Design review of a minibinder against a Microbacteriaceae G5 domain-containing protein

The target is a G5 domain-containing protein from Microbacteriaceae, or possibly one domain of it: MRTTKQVEERTPIPFASSTVDDANLDAGTTAVAVVGVAGEKLTTWSVVYEDGVEISRSVASEATSIAPVNEVIANGTRQPAPAPEPVVAPAPEPVAEAGNGCDTNYADACVPIDSDVDCAGGSGNGPSYVAGPVRIVGSDIYDLDRDGDGIACD

The starting design is a helical minibinder of 89 residues: SLSESEKFEIARYVLNILQVFLQYMEEAPPGSVEFLKEQMIEAVEKVFQQYSPEKAEKFVEKVREILEKGLSSEESFMAMMEAVLKVLQ

In silico complex, binder last:
Amino acid sequence: MRTTKQVEERTPIPFASSTVDDANLDAGTTAVAVVGVAGEKLTTWSVVYEDGVEISRSVASEATSIAPVNEVIANGTRQPAPAPEPVVAPAPEPVAEAGNGCDTNYADACVPIDSDVDCAGGSGNGPSYVAGPVRIVGSDIYDLDRDGDGIACD
Amino acid sequence: SLSESEKFEIARYVLNILQVFLQYMEEAPPGSVEFLKEQMIEAVEKVFQQYSPEKAEKFVEKVREILEKGLSSEESFMAMMEAVLKVLQ
Repeated sequence: MRTTKQVEERTPIPFASSTVDDANLDAGTTAVAVVGVAGEKLTTWSVVYEDGVEISRSVASEATSIAPVNEVIANGTRQPAPAPEPVVAPAPEPVAEAGNGCDTNYADACVPIDSDVDCAGGSGNGPSYVAGPVRIVGSDIYDLDRDGDGIACD
Repeated sequence: SLSESEKFEIARYVLNILQVFLQYMEEAPPGSVEFLKEQMIEAVEKVFQQYSPEKAEKFVEKVREILEKGLSSEESFMAMMEAVLKVLQ
């Protein structure tokens, strides 16, 4: 005995993924801007049975029952503001460079180690010179801070 | 183990997934609602499994229980939000 039945089948429709730049999101970070959702295809089969055994099937209809929603990933492009550059060129030498020929009584600039050091452009005659500003952190052994405010060669 | 900052990011991501799927289930044809429920469960399970497979199983079980209650989208979201926060404690 031959019979025909309709059988419904639901299968996923994959979603695609894309990226967009987001200047409000830090560079190197991402966020999900749109959550991806798989769609659904509904296939109705016409299935022929003979003596209770399937002998053939064909597509009676196909439709998209749920449209896929594509994923969108935001890629951050915001760069942090640059750190302030030290004022006055030449810039003060880093304090962590102690022992590289710089006197450790002074910071923000490398004051050379010599018998005497004077401010560049001042009235001193050397033998060595330093351009300011120079911060006194130890003893002012070269008498660079004549007004005693803790900043020399200013 | 997870920092408090990591827990909050997981919660925000999971809650966004849940909100989206609950909205789509309201708009879906009746025959397609079960398909969306299973897709939602799979999506949130994947997120939790990256952090704690044991917690993923507990959370998924709770989400299924909430879905069986036949609550409105808003009531379901509130219950799921409470569940997310409890699981991440």

The site centres on the target loop from V35 to A38, together with nearby strand residues. Binder helix 1 covers a series of target valines, with Y13 on V32, V20 on V35, F21 on V37, and Y24 on V37 and V69.

Binder helix 2 meets a more mixed surface. Its G31 backbone hydrogen-bonds to target R10, and its S32 hydrogen-bonds to target R10 and E40. Binder S32, F35 and L36 all touch target I66, and F35 also lies across target P12, G39 and E40. Binder Q39 rests against target V37 and A38 and hydrogen-bonds to the A38 backbone. All structures and binding effects here are computed, and confirming them would take experiments.

The first candidate is Q39N/A43Q, and engineered into the starting design, the pair tightens predicted binding. Both positions lie on helix 2. The shorter N39 gives up the hydrogen bond and packing of Q39 and only grazes target A38. Position 43, which has no stable contact as alanine, now reaches the backbone of target G36 with a hydrogen bond, and binder N16 settles against target V35. The new bond plausibly outweighs the loss at 39, although this candidate alone cannot separate the substitutions. Both carry forward into the running best.

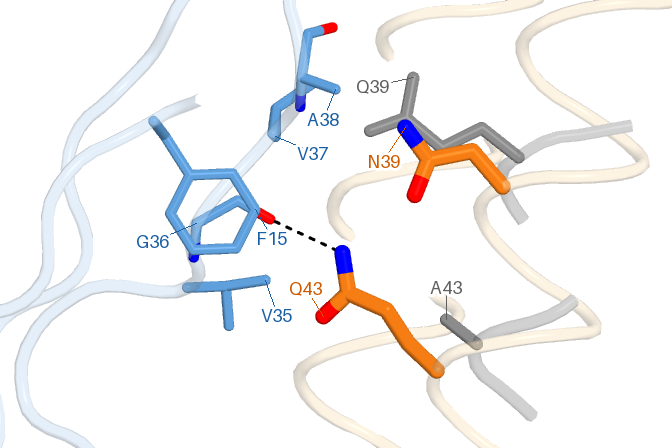
Q39N/A43Q beside target F15 and V35 to A38, with old side chains in gray, new ones in orange and target residues in blue. Each close-up shows one of several predicted models, with close polar atoms joined by dashes; the text counts only contacts that most of the models share.

Introduce Y13F/F35G and what you get is a steep decline in predicted binding. The binder adopts a different pose, in which its residue 13 leaves target V32 for the stretch from T64 to A67. Binder G35 retains none of the ring's contacts with target P12, G39 and E40, and merely brushes target V20. Glycine removes a broad packing surface and tends to destabilise a helix, making it the likelier cause, but the lost hydroxyl at 13 may also matter. Neither substitution is kept.

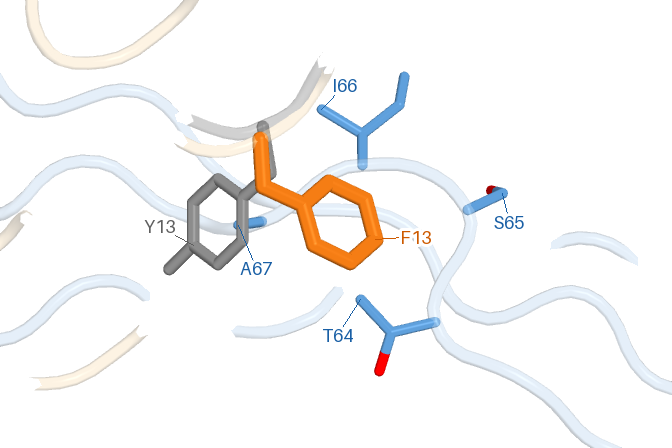
Y13F near target T64, S65, I66 and A67, with the earlier binder superimposed on the candidate's pose.

If the binder undergoes S32N, its complex with the target is expected to form far less readily. Serine here bonds to target R10 and E40 while fitting against I66, and with asparagine the binder cannot be placed reliably. Asparagine can also make hydrogen bonds, so the trouble probably lies in its greater size and different geometry. The running best keeps S32.

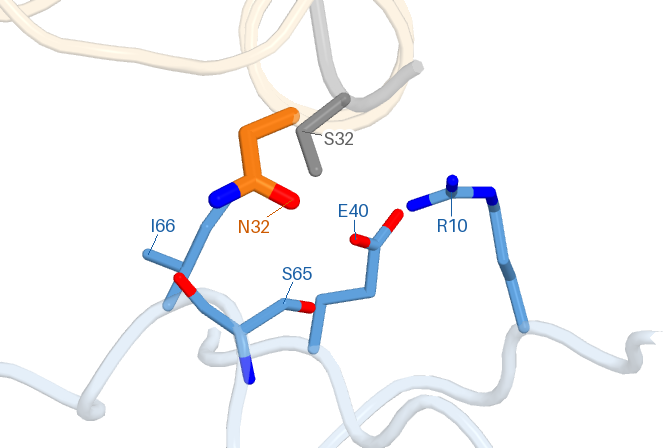
S32N overlaid on the earlier design's pose, beside target R10, E40, S65 and I66.

Within the binder, V60A leaves predicted affinity about the same. The position is on helix 3, and neither valine nor alanine makes a lasting contact with the target, which likely explains the indifference. The substitution is not carried forward.

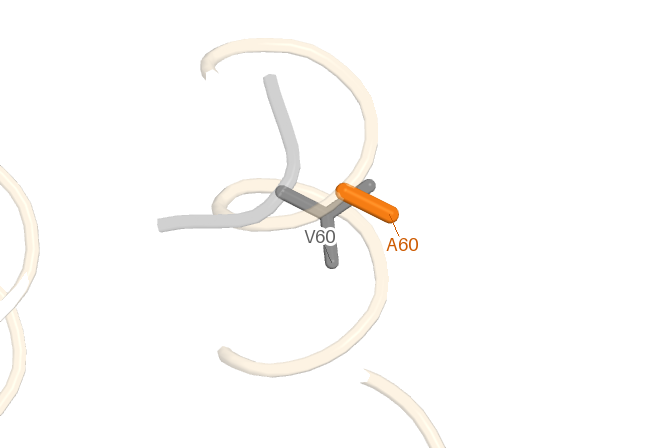
V60A on the binder, with no target residue near enough to be drawn.

Engineered into the running best, N39Q tightens modelled binding. Where asparagine only skims target A38, glutamine again lies against V37 and A38 and bonds to the A38 backbone. Its extra methylene appears to give the amide the reach it needs. This candidate becomes the running best. It differs from the start only by A43Q, which isolates that substitution as beneficial and shows that N39 was a cost in the first candidate.

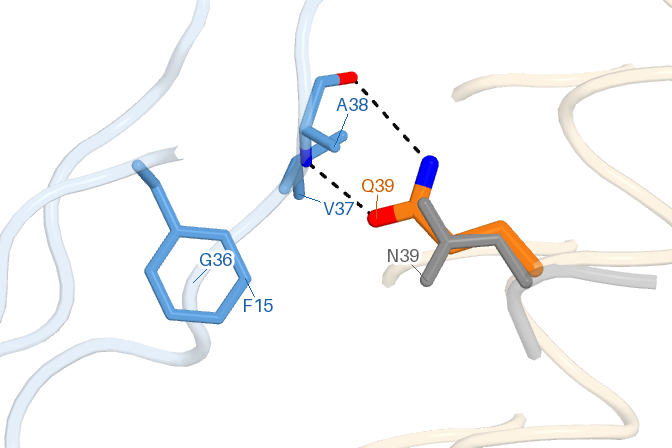
N39Q alongside target F15, G36, V37 and A38.

Introduce F21L and the result is a sharp drop in computed binding. The phenylalanine on helix 1 covers target V37, whereas the leucine variant has no dependable docked arrangement. Leucine is still hydrophobic, which suggests that this valine calls for the reach and flat face of a ring as well. F21 stays.

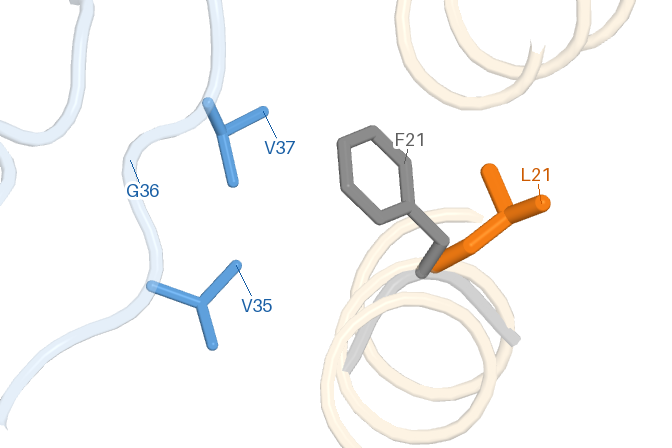
F21L next to target V35, G36 and V37.

With S32Y, the complex is predicted to form much less readily. The serine's bonds to target R10 and E40 are lost and the binder docks differently, with Y32 hydrogen-bonding to target D22 and touching A31, V32, A33 and A74. The ring probably cannot fit the space that serine occupies. Its new contacts belong to a much less favourable complex, so they are no sign of progress, and the candidate is dropped.

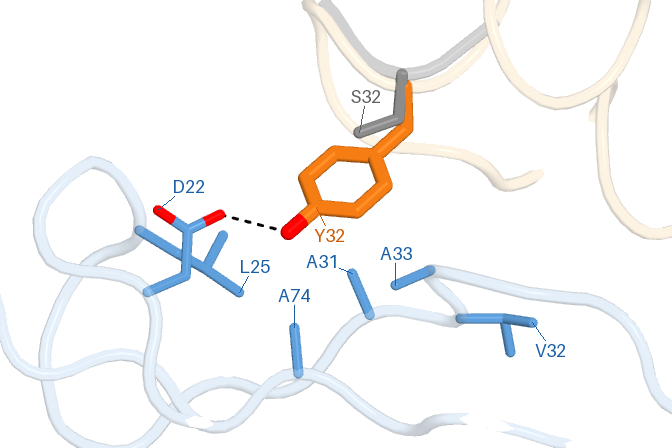
S32Y among target D22, L25, A31, V32, A33 and A74, with the earlier binder superimposed on the candidate's pose.

Within the binder, F21T greatly decreases predicted affinity. The ring that rests on target V37 is gone, and no convincing pose emerges. Threonine is small, partly polar and branched close to the backbone, so it presumably offers little cover for the valine and suits the helix poorly. The running best is unchanged.

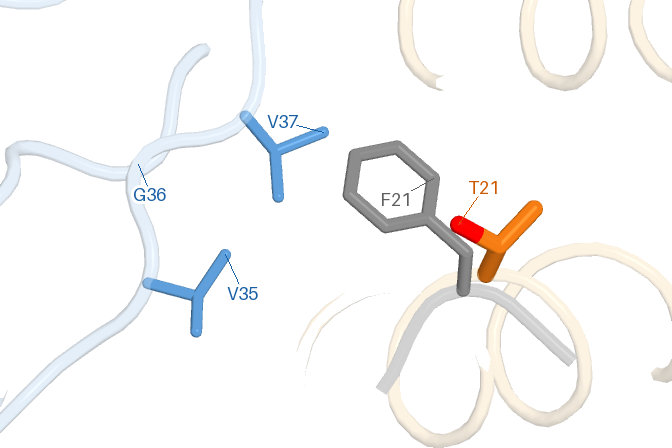
F21T with target V35, G36 and V37.

Built into the running best, N16V/F21W loosens predicted binding. On helix 1, N16 lightly touches target V32 and V35, and V16 keeps only the light touch on V35. W21 still sits on target V37. Helix 2 also adjusts: binder S32 loses target I66, and binder F35 trades target A38 and G39 for R10 and T11. The larger ring may nudge the binder out of register, though V16 could share the blame. The loss is milder than with leucine or threonine at 21, consistent with a preference for an aromatic residue, but the pair is not kept.

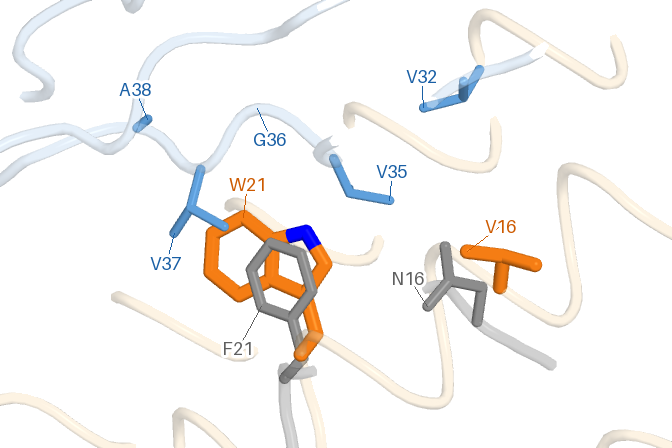
N16V/F21W facing target V32 and V35 to A38.

Introduce Y13Q/Q39A and what follows is a large decline in modelled binding, with no reliable placement on the target. Glutamine at 13 removes the ring that covers target V32, while alanine at 39 is too short to reproduce the packing on target V37 and A38 and has no amide to bond to the backbone. Each helix gives up a contact residue, and the damage cannot be divided between them. Both substitutions are discarded.

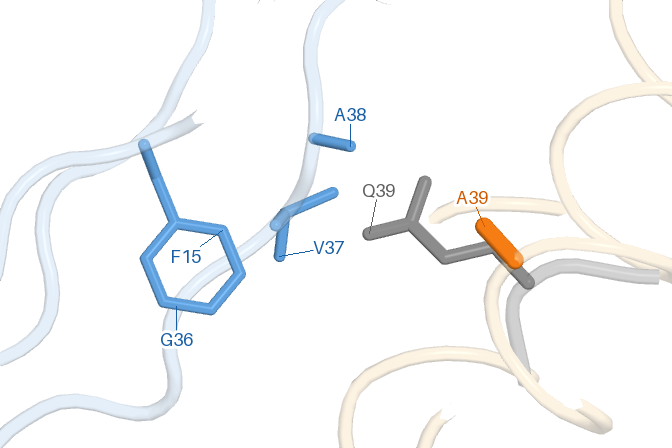
Q39A beside target F15, G36, V37 and A38.

If the binder undergoes S32T, the complex is expected to form far less readily, and its pose becomes uncertain. Threonine retains a hydroxyl like the one serine offers to target R10 and E40, but its added methyl may crowd target I66 or turn that hydroxyl away. Asparagine, tyrosine and threonine are all larger than serine, so limited room is a reasonable reading of all three results. S32 remains.

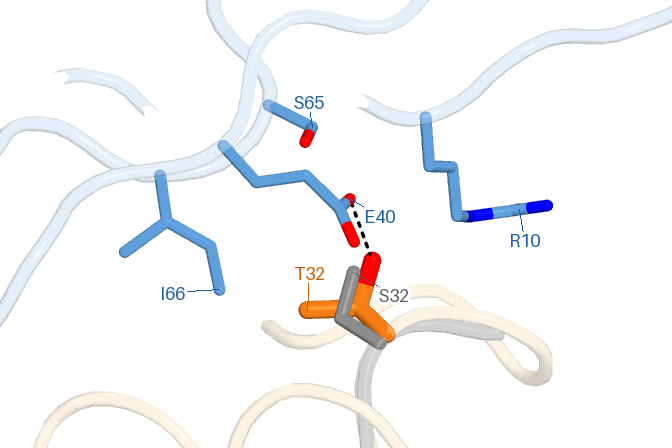
S32T near target R10, E40, S65 and I66.

Within the binder, Q39F sharply decreases computed affinity and leaves no trustworthy pose. Glutamine both packs against target V37 and A38 and bonds to the A38 backbone, whereas phenylalanine brings bulk with no polar group. Taken with the asparagine result, this suggests that the position needs a hydrogen-bonding group at a particular distance from the helix. The running best keeps Q39.

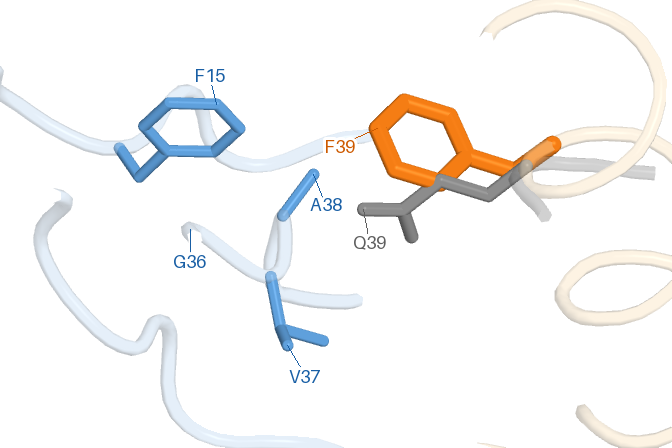
Q39F overlaid on the earlier design's pose, with target F15, G36, V37 and A38.

Engineered into the running best, N16F/Y24E greatly loosens predicted binding, and the binder finds no well-defined position. F16 puts a large ring where asparagine only just reaches target V32 and V35. E24 puts a negative charge where tyrosine lies on target V37 and V69. Crowding at the first site or the cost of burying charge at the second could each account for the result. Neither substitution goes forward.

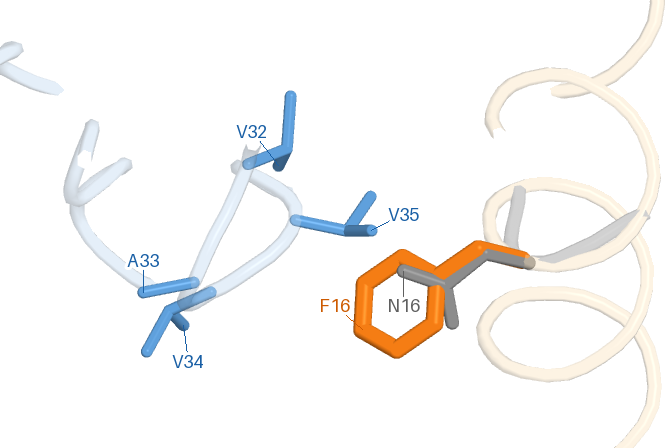
N16F overlaid on the earlier design's pose, beside target V32, A33, V34 and V35.

Introduce Y24M and you get an improvement in predicted binding. Methionine keeps the contact with target V37 but not the one with V69, and binder F35 loses its contact with target I66. The contacts alone therefore do not explain the gain. One possibility is that a flexible, nonpolar side chain fits against V37 more comfortably than the rigid tyrosine ring. Y24M joins the running best.

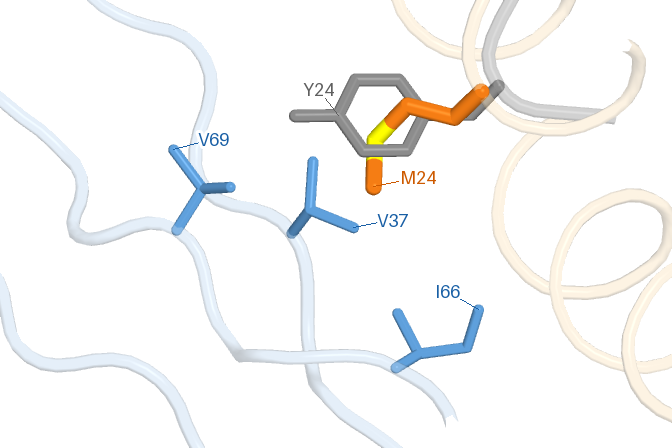
Y24M with target V37, I66 and V69.

If the binder takes on F35L, its complex is predicted to form much less readily. F35 spreads across target P12, A38, G39 and E40, and the leucine variant yields no credible pose. Proline and glycine offer a shallow surface that suits a flat aromatic ring, and branched leucine probably cannot cover it in the same way. This also fits the suspicion about F35G. The substitution is not kept.

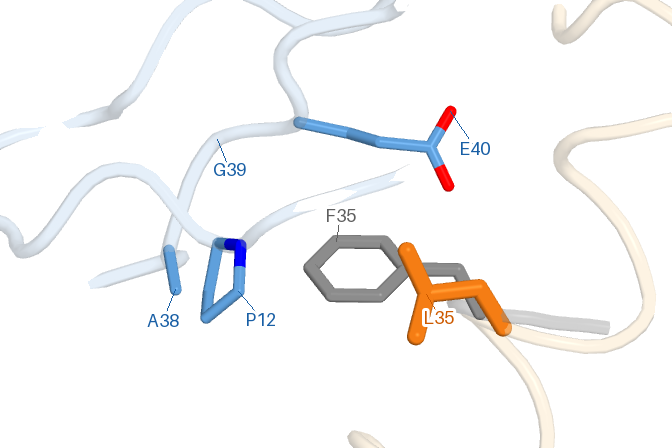
F35L overlaid on the earlier design's pose, against target P12, A38, G39 and E40.

The best design overall is the starting sequence with Y24M/A43Q: SLSESEKFEIARYVLNILQVFLQMMEEAPPGSVEFLKEQMIEQVEKVFQQYSPEKAEKFVEKVREILEKGLSSEESFMAMMEAVLKVLQ

It is predicted to bind far better than the start, and its interface is modelled with confidence.

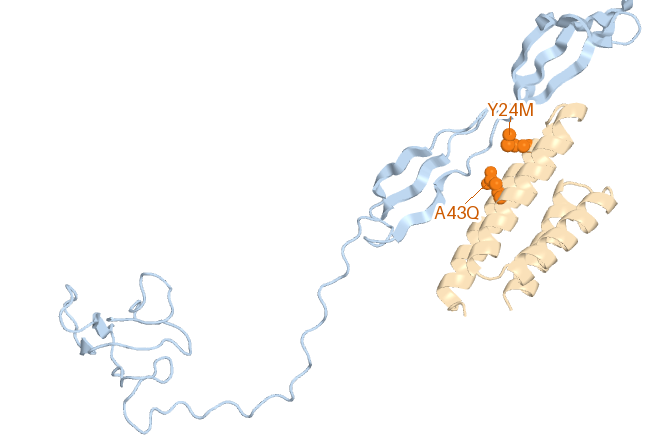
The whole final complex, with the target in pale blue, the binder in pale orange and the Y24M and A43Q side chains as orange spheres.

Against this target, the predictions favour a largely nonpolar helix 1 face over the target's valines. Binder Y13 covers target V32, binder N16, I17 and V20 gather around target V35, and binder F21 and M24 share target V37. Phenylalanine fares best of the residues tried at 21, where smaller side chains are very costly, and methionine fares best at 24. The evidence against tryptophan at 21, charge at 24 and changes at 13 or 16 is less direct, because each comes from a paired substitution.

On helix 2, the predictions favour closely sized polar side chains on either side of a ring. Position 32 calls for a small serine to bond to target R10 and E40, supported by the binder's G31 backbone on R10 and its L36 on target I66. Position 35 calls for phenylalanine over target P12 and G39, and positions 39 and 43 for glutamines long enough to reach the target backbone at A38 and G36. The changes to avoid are added bulk at 32, loss of the aromatic ring at 21 or 35, and a shorter or nonpolar side chain at 39, even when the substitution looks conservative.